Computed edits to an antibody Fv against a transcriptional regulatory protein

The target is a transcriptional regulatory protein from Enterobacteriaceae; the sequence may be one domain of it.

Target sequence: MPMKFKQIQAFITVAREGNMTLAAEKMGITQSGLSRLLLSLEADLSASLFERHKHGMALSEYGSAFLPYALTMPNTEQKAREEIELIRGAGKGILRIGCVSSLLTSHFIDKLAAFHQRHPQIHLRIVDRIDSELYKLLLMHDIDIALCGPLPHDEKIVVRGKI

Starting design, heavy and light variable domains: VH: QVQLQHSGGGLEQPGGSLRISCAASGFSVSVFRMSWVRQAPGKGLQWVSTISGSRSRTHYADSVRGRFTVSRDTSKNMVYLQMNSLRVEDTALYYCVKGNIYFDFWGQGTLVTVSS VL: DIQMTQSPATLSVSPGETVTLSCRASQSVMVMLAWYRHKAGQAPMILVSGISDRASGAPARFSGSGYGTEFTLTITSLQSEDFAVYYCLQLFKMPYTFGQGTKVEVK

Predicted structure:
Amino acid sequence: MPMKFKQIQAFITVAREGNMTLAAEKMGITQSGLSRLLLSLEADLSASLFERHKHGMALSEYGSAFLPYALTMPNTEQKAREEIELIRGAGKGILRIGCVSSLLTSHFIDKLAAFHQRHPQIHLRIVDRIDSELYKLLLMHDIDIALCGPLPHDEKIVVRGKI
Amino acid sequence: QVQLQHSGGGLEQPGGSLRISCAASGFSVSVFRMSWVRQAPGKGLQWVSTISGSRSRTHYADSVRGRFTVSRDTSKNMVYLQMNSLRVEDTALYYCVKGNIYFDFWGQGTLVTVSS
Amino acid sequence: DIQMTQSPATLSVSPGETVTLSCRASQSVMVMLAWYRHKAGQAPMILVSGISDRASGAPARFSGSGYGTEFTLTITSLQSEDFAVYYCLQLFKMPYTFGQGTKVEVK
């Protein structure tokens, strides 16, 4: 049976809080409901993810190994939701900009600040990379826009302007 | 309310030994991963060691492995760093850090100075 | 070992400006990254963990983004307490490693 997002959320919340009662409260569910989610996840993985102590719940060795992978699942969901919101409404969301280092000047930073003042609901994210890396980031949808030199022709990439 | 109180810093000679301590309140050191991070004068932050809350699993940076020992006393809710065979490069401000996932809460640090 | 590279090394800006700091990992750390503000004479303070989870007690002007090898921290409307050194930390694989820091200073 494949893992469910709520089971992953239960694991992460208990790992974060160290306590079943606090974790259940944070999730807005009963402690018995939380326990059932964890037991189901542990059964699917054939591994105990926590050790119960009189002071709370400590991660087991298996829990510690699983944690980084568990954390990526809400991230992937969040990215998918952001993509839908970008389609739905221009002027809302996160704009990921890739730029070659030679273009990261105080003048360019001032232009980005002016853009943010006009669109305060848009959060700007900037990475600096060489042209070939920016090409890969565009194809993987890790950036929305690249400011760089000429890129290989690709039907998945649209050139919007030249500077 | 989470608090981390440092003690035990000071001056030592190269080759000497020193134990620094961190008293925790507001949580149990047996449940949370506890770590030591240091900052040498004019340098950045460096991870030193971690003790896991599960079965007292310990991990060390290569620069301190075999010389430093991290431990805890769960009845007193204390974390210790025993530093043996001290070197001048161990001079730093040492922070005790709490966090299972990330390094969430930091003590104010204790200064360890190693000089002849 | 996973190397964490921060850019720029130093950033000279005025209060009220918006800045973006960058952190690059030599290999994927997935979402196991956190950002810290370190003011002289004080303990480092966690600001953002994972991709965008602002830490309890961190001001709303701090936001994070990133995935895998590329991470950013954005500070909107810089305050006087924000002139400090900022570190990223990867917690994916031991040894846990910090970036070398970005110093944000008054222009």

No binding measurements stand behind this document: every structure, contact and outcome in it is computed, and every effect is a prediction. Residues are numbered sequentially along each chain shown; H: and L: mark the binder's heavy and light chains, and residues without a prefix belong to the target.

1. The first candidate makes two heavy-chain edits to the starting design, H:R57H in CDR-H2 and H:I101T in CDR-H3. The pair is predicted to be harmless, ranking level with the start, which stays the working design. H:R57 packs against E61, and the histidine does the same. H:I101 packs on R16 and L67; the threonine keeps L67 and swaps R16 for L71. The pose shifts, H:Y102 gains L71, and L:M30 loses P68. Threonine is smaller and more polar than isoleucine, but retained contact with leucine may offset that.

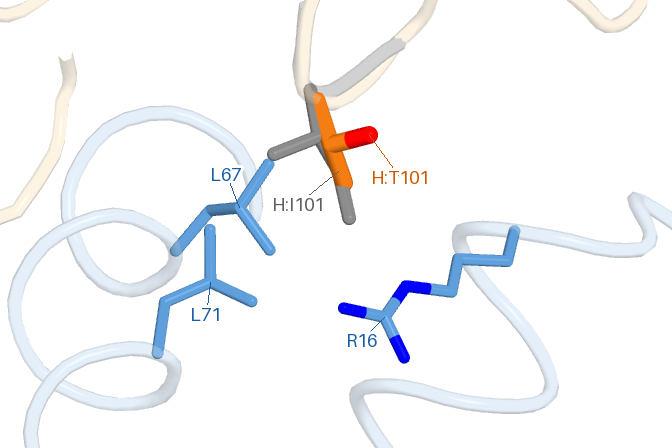
H:I101T with target residues R16, L67 and L71; the old side chain is gray, the new one orange and the target's residues blue, with the old binder laid onto the new pose. Only one of the repeated predictions is pictured each time, with dashes for its possible hydrogen bonds; the description keeps to bonds found in a majority of the models.

2. The next candidate combines H:S28P in CDR-H1 with L:I51A in CDR-L2. It ranks lower than the working design and is predicted to be harmful, so neither edit is kept. H:S28 packs on H55, and proline still does. L:I51 packs on N75, whereas alanine has no lasting contact with the target. A new hydrogen bond from L:S52 to N75 does not make up the difference. The shorter alanine side chain probably contributes, though the proline cannot be cleared.

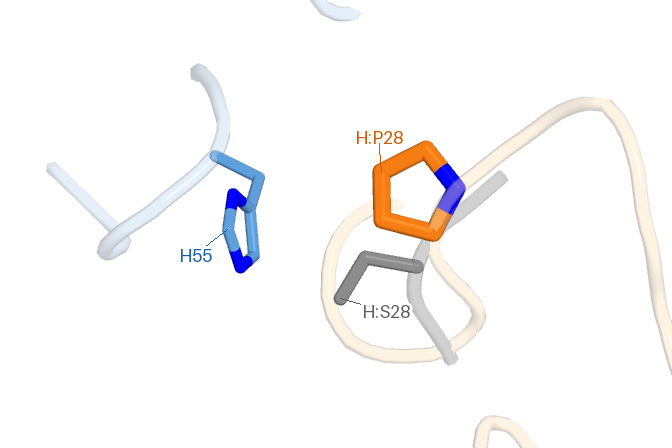
H:S28P beside target residue H55.

3. This candidate carries H:S28T in CDR-H1 and H:I101M in CDR-H3. It ranks higher and is predicted to be helpful; both edits are carried forward into the working design. H:T28 packs on H55 just as serine did. At H:101 the change is broader: isoleucine packs on R16 and L67, while methionine reaches I12, A15, R16, L67 and L71. H:Y102 also gains L71, L:I51 gains a backbone hydrogen bond to N75, and L:S52 gains one to E82. In exchange, L:M30 loses P68 and T72. Methionine's long, nonpolar side chain plausibly suits this largely hydrophobic patch, but the threonine's share is not isolated.

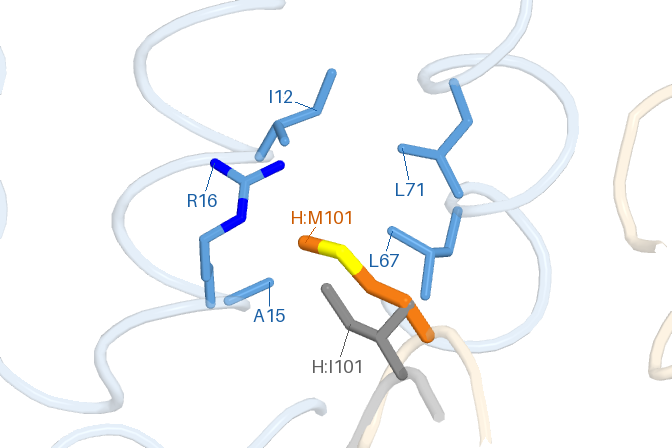
H:I101M with target residues I12, A15, R16, L67 and L71.

4. Two valines change here, H:V31G in CDR-H1 and L:V31N in CDR-L1. The candidate ranks far lower, a strongly harmful prediction, and the working design is unchanged. In that design H:V31 packs on G18 and H55, and L:V31 packs on L71, T72 and N75. The model does not place the variant with any confidence, so its new contacts cannot be read. Glycine has no side chain and asparagine is polar, so a loss of nonpolar packing on both chains is a reasonable inference.

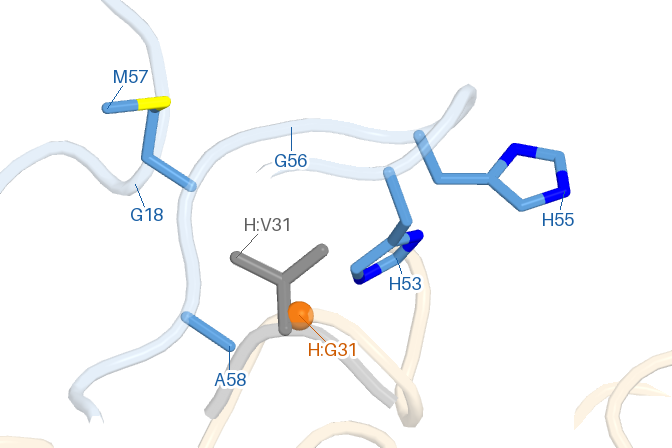
H:V31G with target residues G18, H53, H55, G56, M57 and A58, the variant laid onto the earlier design's pose.

5. Two neighbouring CDR-L2 edits are paired, L:G50H and L:S52Q. They are predicted to be harmless, ranking level with the working design, which is kept. L:G50 only grazes N75; histidine touches N75 and K79 just as lightly. L:S52 hydrogen-bonds to E82, and glutamine gives that up for a faint contact with R16. L:I51 gains packing on L71 but loses its backbone bond to N75, and H:Y102 loses L71. The even result suggests that the E82 bond contributes little by itself, or that the gain at L71 covers its loss.

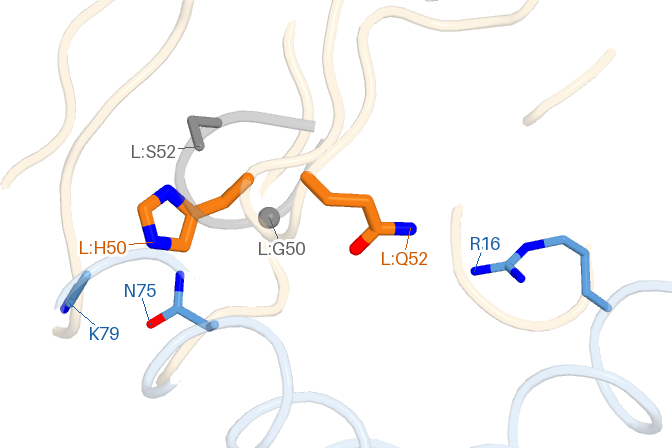
L:G50H and L:S52Q with target residues R16, N75 and K79, the old binder laid onto the new pose.

6. This candidate joins H:G53N in CDR-H2 to L:V31I in CDR-L1. It is predicted to be harmful, ranking lower, and both edits are dropped. H:G53 lightly touches E51, A58 and L59, while asparagine packs on A58. L:V31 packs on L71, T72 and N75; isoleucine keeps L71 and N75 but not T72. The pose shifts, H:S54 loses its packing and backbone hydrogen bond to E51, and the salt bridge of H:R57 moves from E51 to E61. L:M30 regains P68. The weakened hold on E51 may explain the drop, without showing which edit causes it.

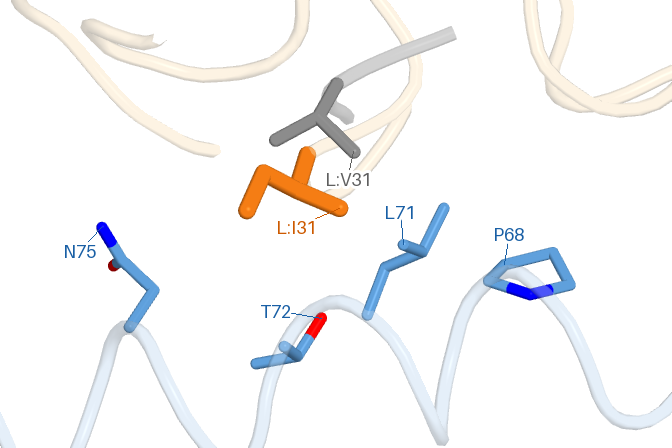
L:V31I with target residues P68, L71, T72 and N75.

7. Two light-chain edits follow, L:M32W in CDR-L1 and L:G50T in CDR-L2. The prediction is strongly harmful: the candidate ranks far lower and the working design stands. L:M32 packs on P68 and L71, and L:G50 barely meets N75. No trustworthy placement emerges for the variant, so the contacts of tryptophan and threonine are unknown. Tryptophan is much bulkier than methionine and may not fit between the light chain and this helical surface, but the pairing leaves the cause open.

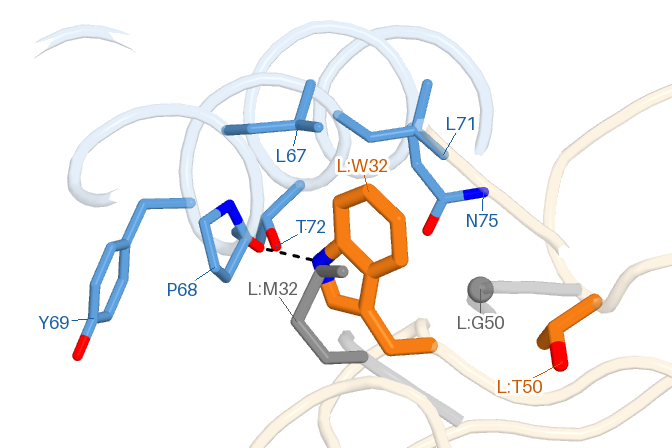
L:M32W and L:G50T with target residues L67, P68, Y69, L71, T72 and N75.

8. Both valines at position 31 change again, to H:V31W in CDR-H1 and L:V31M in CDR-L1. The candidate ranks far lower and is predicted to be strongly harmful; neither edit is kept. H:V31 packs on G18 and H55, while tryptophan packs on N19, H53, H55 and G56. L:M31 holds the same L71, T72 and N75 as valine. The pose shifts, and three contacts elsewhere disappear: H:T28 with H55, H:Y102 with L71, and the L:I51 backbone bond to N75. Tryptophan's bulk probably displaces its surroundings, so that its own wider contact does not pay.

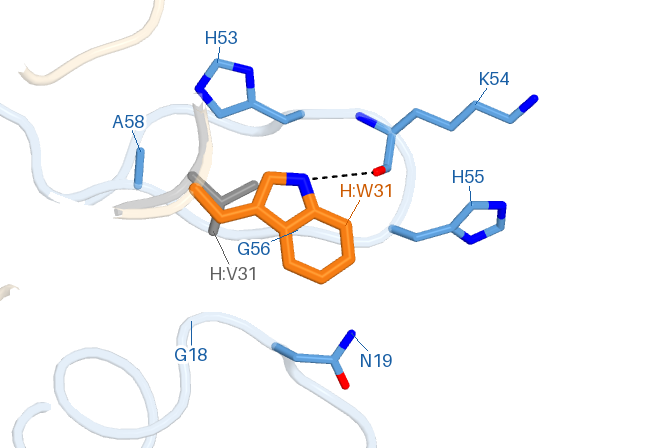
H:V31W with target residues G18, N19, H53, K54, H55, G56 and A58, the old binder laid onto the new pose.

9. The edits are H:Y102I in CDR-H3 and L:S52N in CDR-L2. Together they are predicted to be harmful, ranking lower, and the working design does not change. H:Y102 packs on L71, but isoleucine makes no lasting contact with the target. L:S52 hydrogen-bonds to E82; asparagine instead forms a backbone hydrogen bond to Q78. H:R33 gains a hydrogen bond to S64, evidently too little to compensate. Loss of the large aromatic side chain is a plausible contributor, though the change at L:52 may share the blame.

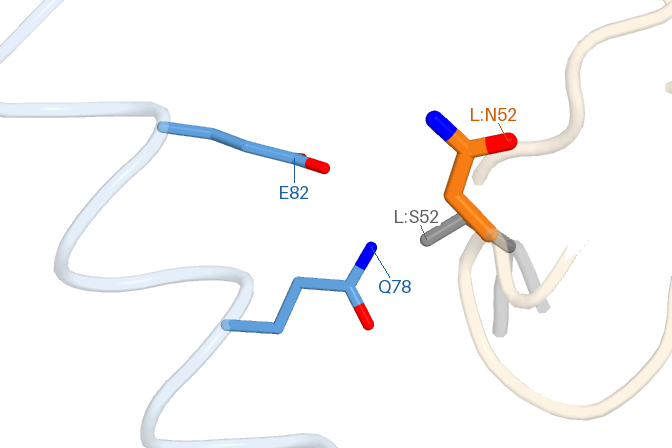
L:S52N with target residues Q78 and E82.

10. Two heavy-chain edits come together, H:F32R in CDR-H1 and H:M101S in CDR-H3. The candidate ranks far lower, a strongly harmful prediction, and both are discarded. H:F32 packs on E17 and G18, and H:M101 covers I12, A15, R16, L67 and L71. The variant has no reliable modelled position, so the replacement contacts cannot be described. Serine is small and polar, and likely cannot cover the patch that methionine fills; the arginine's effect is not separable.

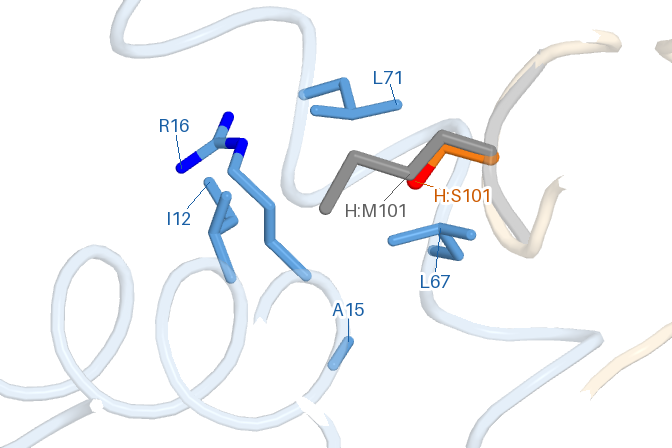
H:M101S with target residues I12, A15, R16, L67 and L71, the variant laid onto the earlier design's pose.

11. This candidate pairs L:M30V in CDR-L1 with L:G50M in CDR-L2. It is predicted to be harmless, ranking about level, so the working design is retained. L:M30 packs on Y69, whereas valine lightly brushes P68, Y69 and T72. L:G50 has only a slight contact with N75; methionine packs on L71, P74 and N75 and adds a backbone hydrogen bond to N75. L:F92 gains Y69, but L:I51 loses its packing and backbone bond to N75, and L:S52 loses E82. The new methionine contacts probably replace those lost next door rather than adding to them.

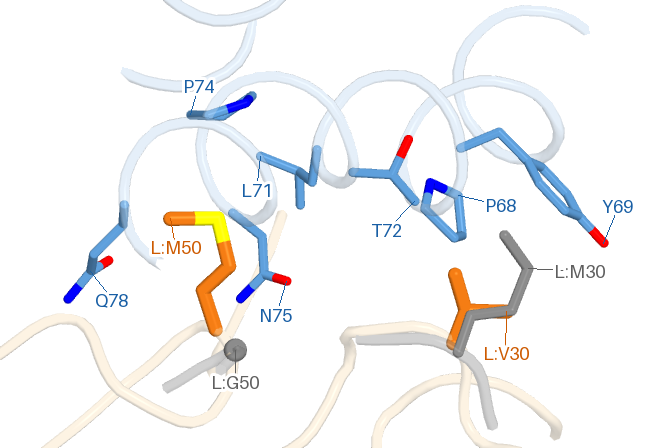
L:M30V and L:G50M with target residues P68, Y69, L71, T72, P74, N75 and Q78.

12. Two CDR-H1 edits are tried, H:S30N and H:F32Y. The pair ranks lower and is predicted to be harmful; neither is carried forward. H:S30 lightly touches H53, H55 and A58, while asparagine both packs on and hydrogen-bonds to H53. H:F32 packs on E17 and G18; tyrosine replaces that packing with a hydrogen bond to the backbone of E17. H:V31 between them loses H55. The added polar contacts seem not to repay the lost packing, and the two edits cannot be told apart.

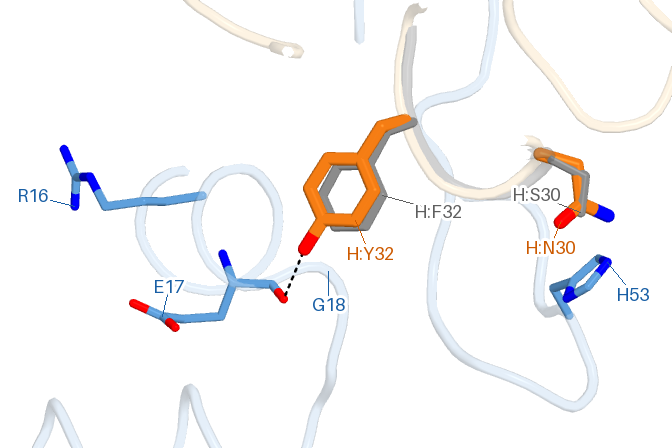
H:S30N and H:F32Y with target residues R16, E17, G18 and H53, the old binder laid onto the new pose.

13. Here H:F32S in CDR-H1 accompanies L:I51L in CDR-L2. The candidate is predicted to be strongly harmful, ranking far lower, and the working design remains. H:F32 packs on E17 and G18, but serine has no steady contact with the target. L:L51 keeps isoleucine's packing and backbone bond to N75 and adds K79. H:V31 exchanges G18 and H55 for H53, and H:N100 loses L59. Since leucine keeps its contacts, the missing phenylalanine ring is the likelier cause, though not a proven one.

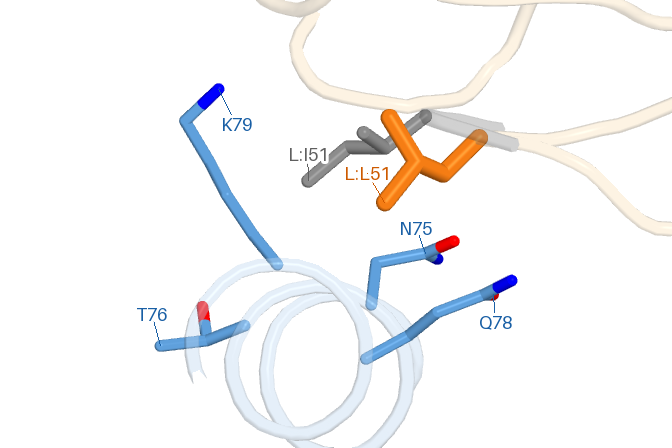
L:I51L with target residues N75, T76, Q78 and K79.

14. H:V31G in CDR-H1 returns, now with L:S52N in CDR-L2. This pairing ranks lower and is predicted to be harmful, so the working design is kept. H:V31 packs on G18 and H55; glycine merely skims G18, H53 and M57. L:N52 keeps the hydrogen bond to E82 and adds a backbone one to Q78. Elsewhere H:S54 loses packing on E51, H:N100 loses L59, and H:M101 loses A15. With the light-chain bonds intact, the missing valine side chain is the likelier source of harm.

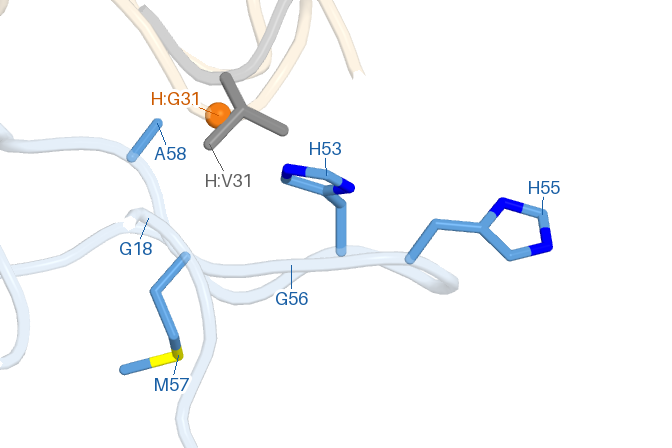
H:V31G with target residues G18, H53, H55, G56, M57 and A58.

15. Two light-chain edits are combined, L:V31P in CDR-L1 and L:F92L in CDR-L3. The candidate ranks far lower, a strongly harmful prediction, and both are set aside. Proline still packs on L71, T72 and N75 as valine did, and leucine still packs on P68 as phenylalanine did. Yet the pose shifts: H:Y102 loses L71, L:M30 loses Y69, and L:I51 loses its backbone bond to N75. Proline's rigidity may disturb the loop, but the contacts do not fully account for so large a drop.

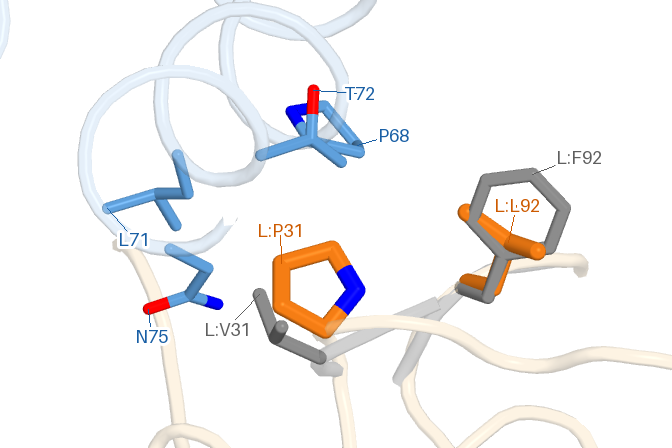
L:V31P and L:F92L with target residues P68, L71, T72 and N75, the old binder laid onto the new pose.

16. Adjacent CDR-H1 edits are paired, H:S30V and H:V31I. They are predicted to be helpful, ranking higher, and both are carried forward into the working design. H:S30 only grazes H53, H55 and A58, while valine packs firmly on H53. H:V31 packs on G18 and H55; isoleucine holds both and adds H53, G56 and M57. The larger nonpolar side chains plausibly cover this strand surface better, though the gain cannot be divided between them.

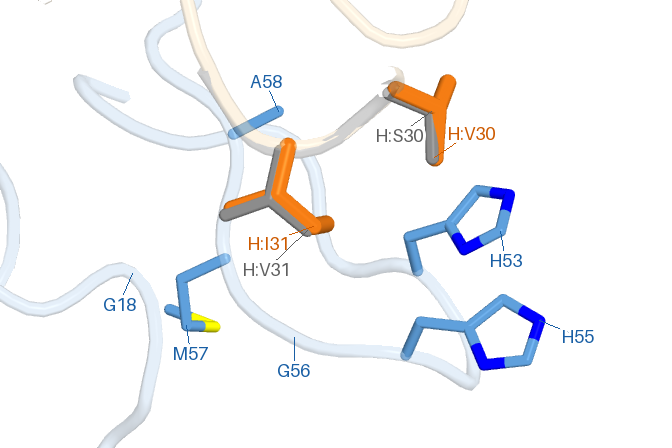
H:S30V and H:V31I with target residues G18, H53, H55, G56, M57 and A58, the old binder laid onto the new pose.

17. The last candidate adds H:F32R in CDR-H1 and H:M101Y in CDR-H3 to that updated design. It ranks far lower and is predicted to be strongly harmful, so neither edit is kept. H:F32 packs on E17; arginine packs on G18 and hydrogen-bonds to its backbone. H:Y101 keeps A15, R16, L67 and L71 and gains a hydrogen bond to R16, but loses I12. The pose shifts, H:I31 loses G18 and H55, and H:R57 loses its bond to the backbone of L59. The new polar contacts apparently cannot offset the disrupted packing.

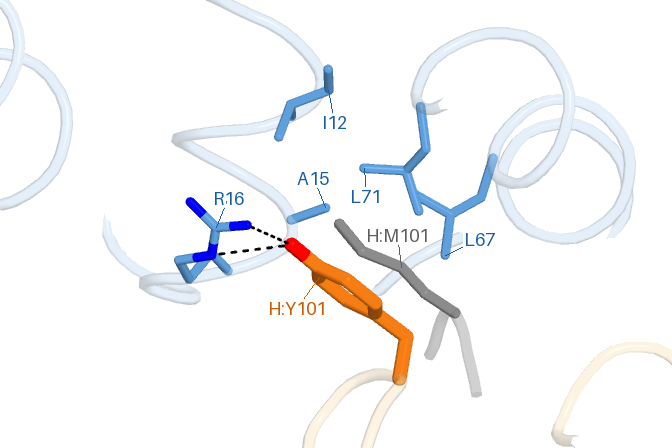
H:M101Y with target residues I12, A15, R16, L67 and L71.

The overall best is the design from candidate 16, which carries H:S28T, H:S30V, H:V31I and H:I101M and ranks far higher than the start. Its predicted interface is held with moderate confidence.

Final design, heavy and light variable domains: VH: QVQLQHSGGGLEQPGGSLRISCAASGFTVVIFRMSWVRQAPGKGLQWVSTISGSRSRTHYADSVRGRFTVSRDTSKNMVYLQMNSLRVEDTALYYCVKGNMYFDFWGQGTLVTVSS VL: DIQMTQSPATLSVSPGETVTLSCRASQSVMVMLAWYRHKAGQAPMILVSGISDRASGAPARFSGSGYGTEFTLTITSLQSEDFAVYYCLQLFKMPYTFGQGTKVEVK

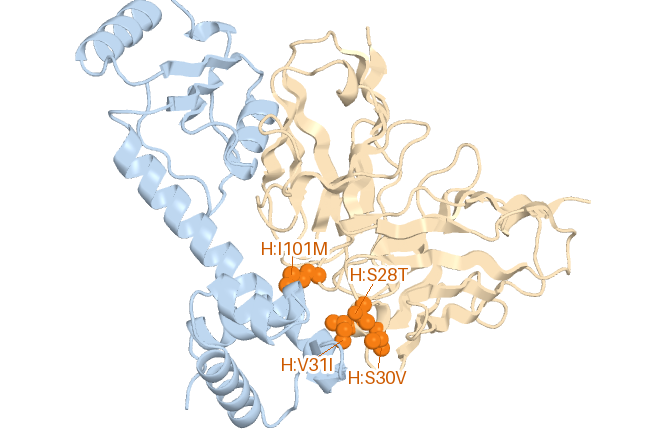
The whole final complex, with the target pale blue, the binder pale orange and the side chains that differ from the start shown as orange spheres.

What this target wants from a binder

The predictions favor a mostly nonpolar surface with a few polar anchors. Every candidate joins two edits, so these lessons concern likely contributions, not isolated effects.

In CDR-H3, H:101 favors a long, flexible, nonpolar side chain: methionine spans I12, A15, R16, L67 and L71. Threonine is tolerated in place of the original isoleucine, while serine and tyrosine appear only in strongly harmful pairs. H:102 favors tyrosine against L71.

In CDR-H1, H:30 and H:31 favor branched aliphatic residues, valine and isoleucine, over H53, H55 and their neighbours. Glycine and tryptophan at H:31 are best avoided. H:32 favors phenylalanine by E17; arginine, serine and tyrosine all accompany losses.

In CDR-H2, H:S54 and H:R57 supply polar and charged contacts to E51 that seem worth preserving, although histidine at H:57 is tolerated in the starting design.

On the light chain, L:31 favors valine against L71, T72 and N75: asparagine, isoleucine, methionine and proline all sit in lower-ranked pairs. Methionine at L:32 and phenylalanine at L:92 are the safer choices beside P68, and isoleucine at L:51 beside N75. L:30 and L:50 are more permissive, as valine at the first and histidine or methionine at the second are tolerated. At L:52 serine or glutamine looks safer than asparagine, on weak evidence.

Above all, the predictions advise against judging an edit by its new contacts alone: a bulky or polar replacement can gain them and still cost more elsewhere.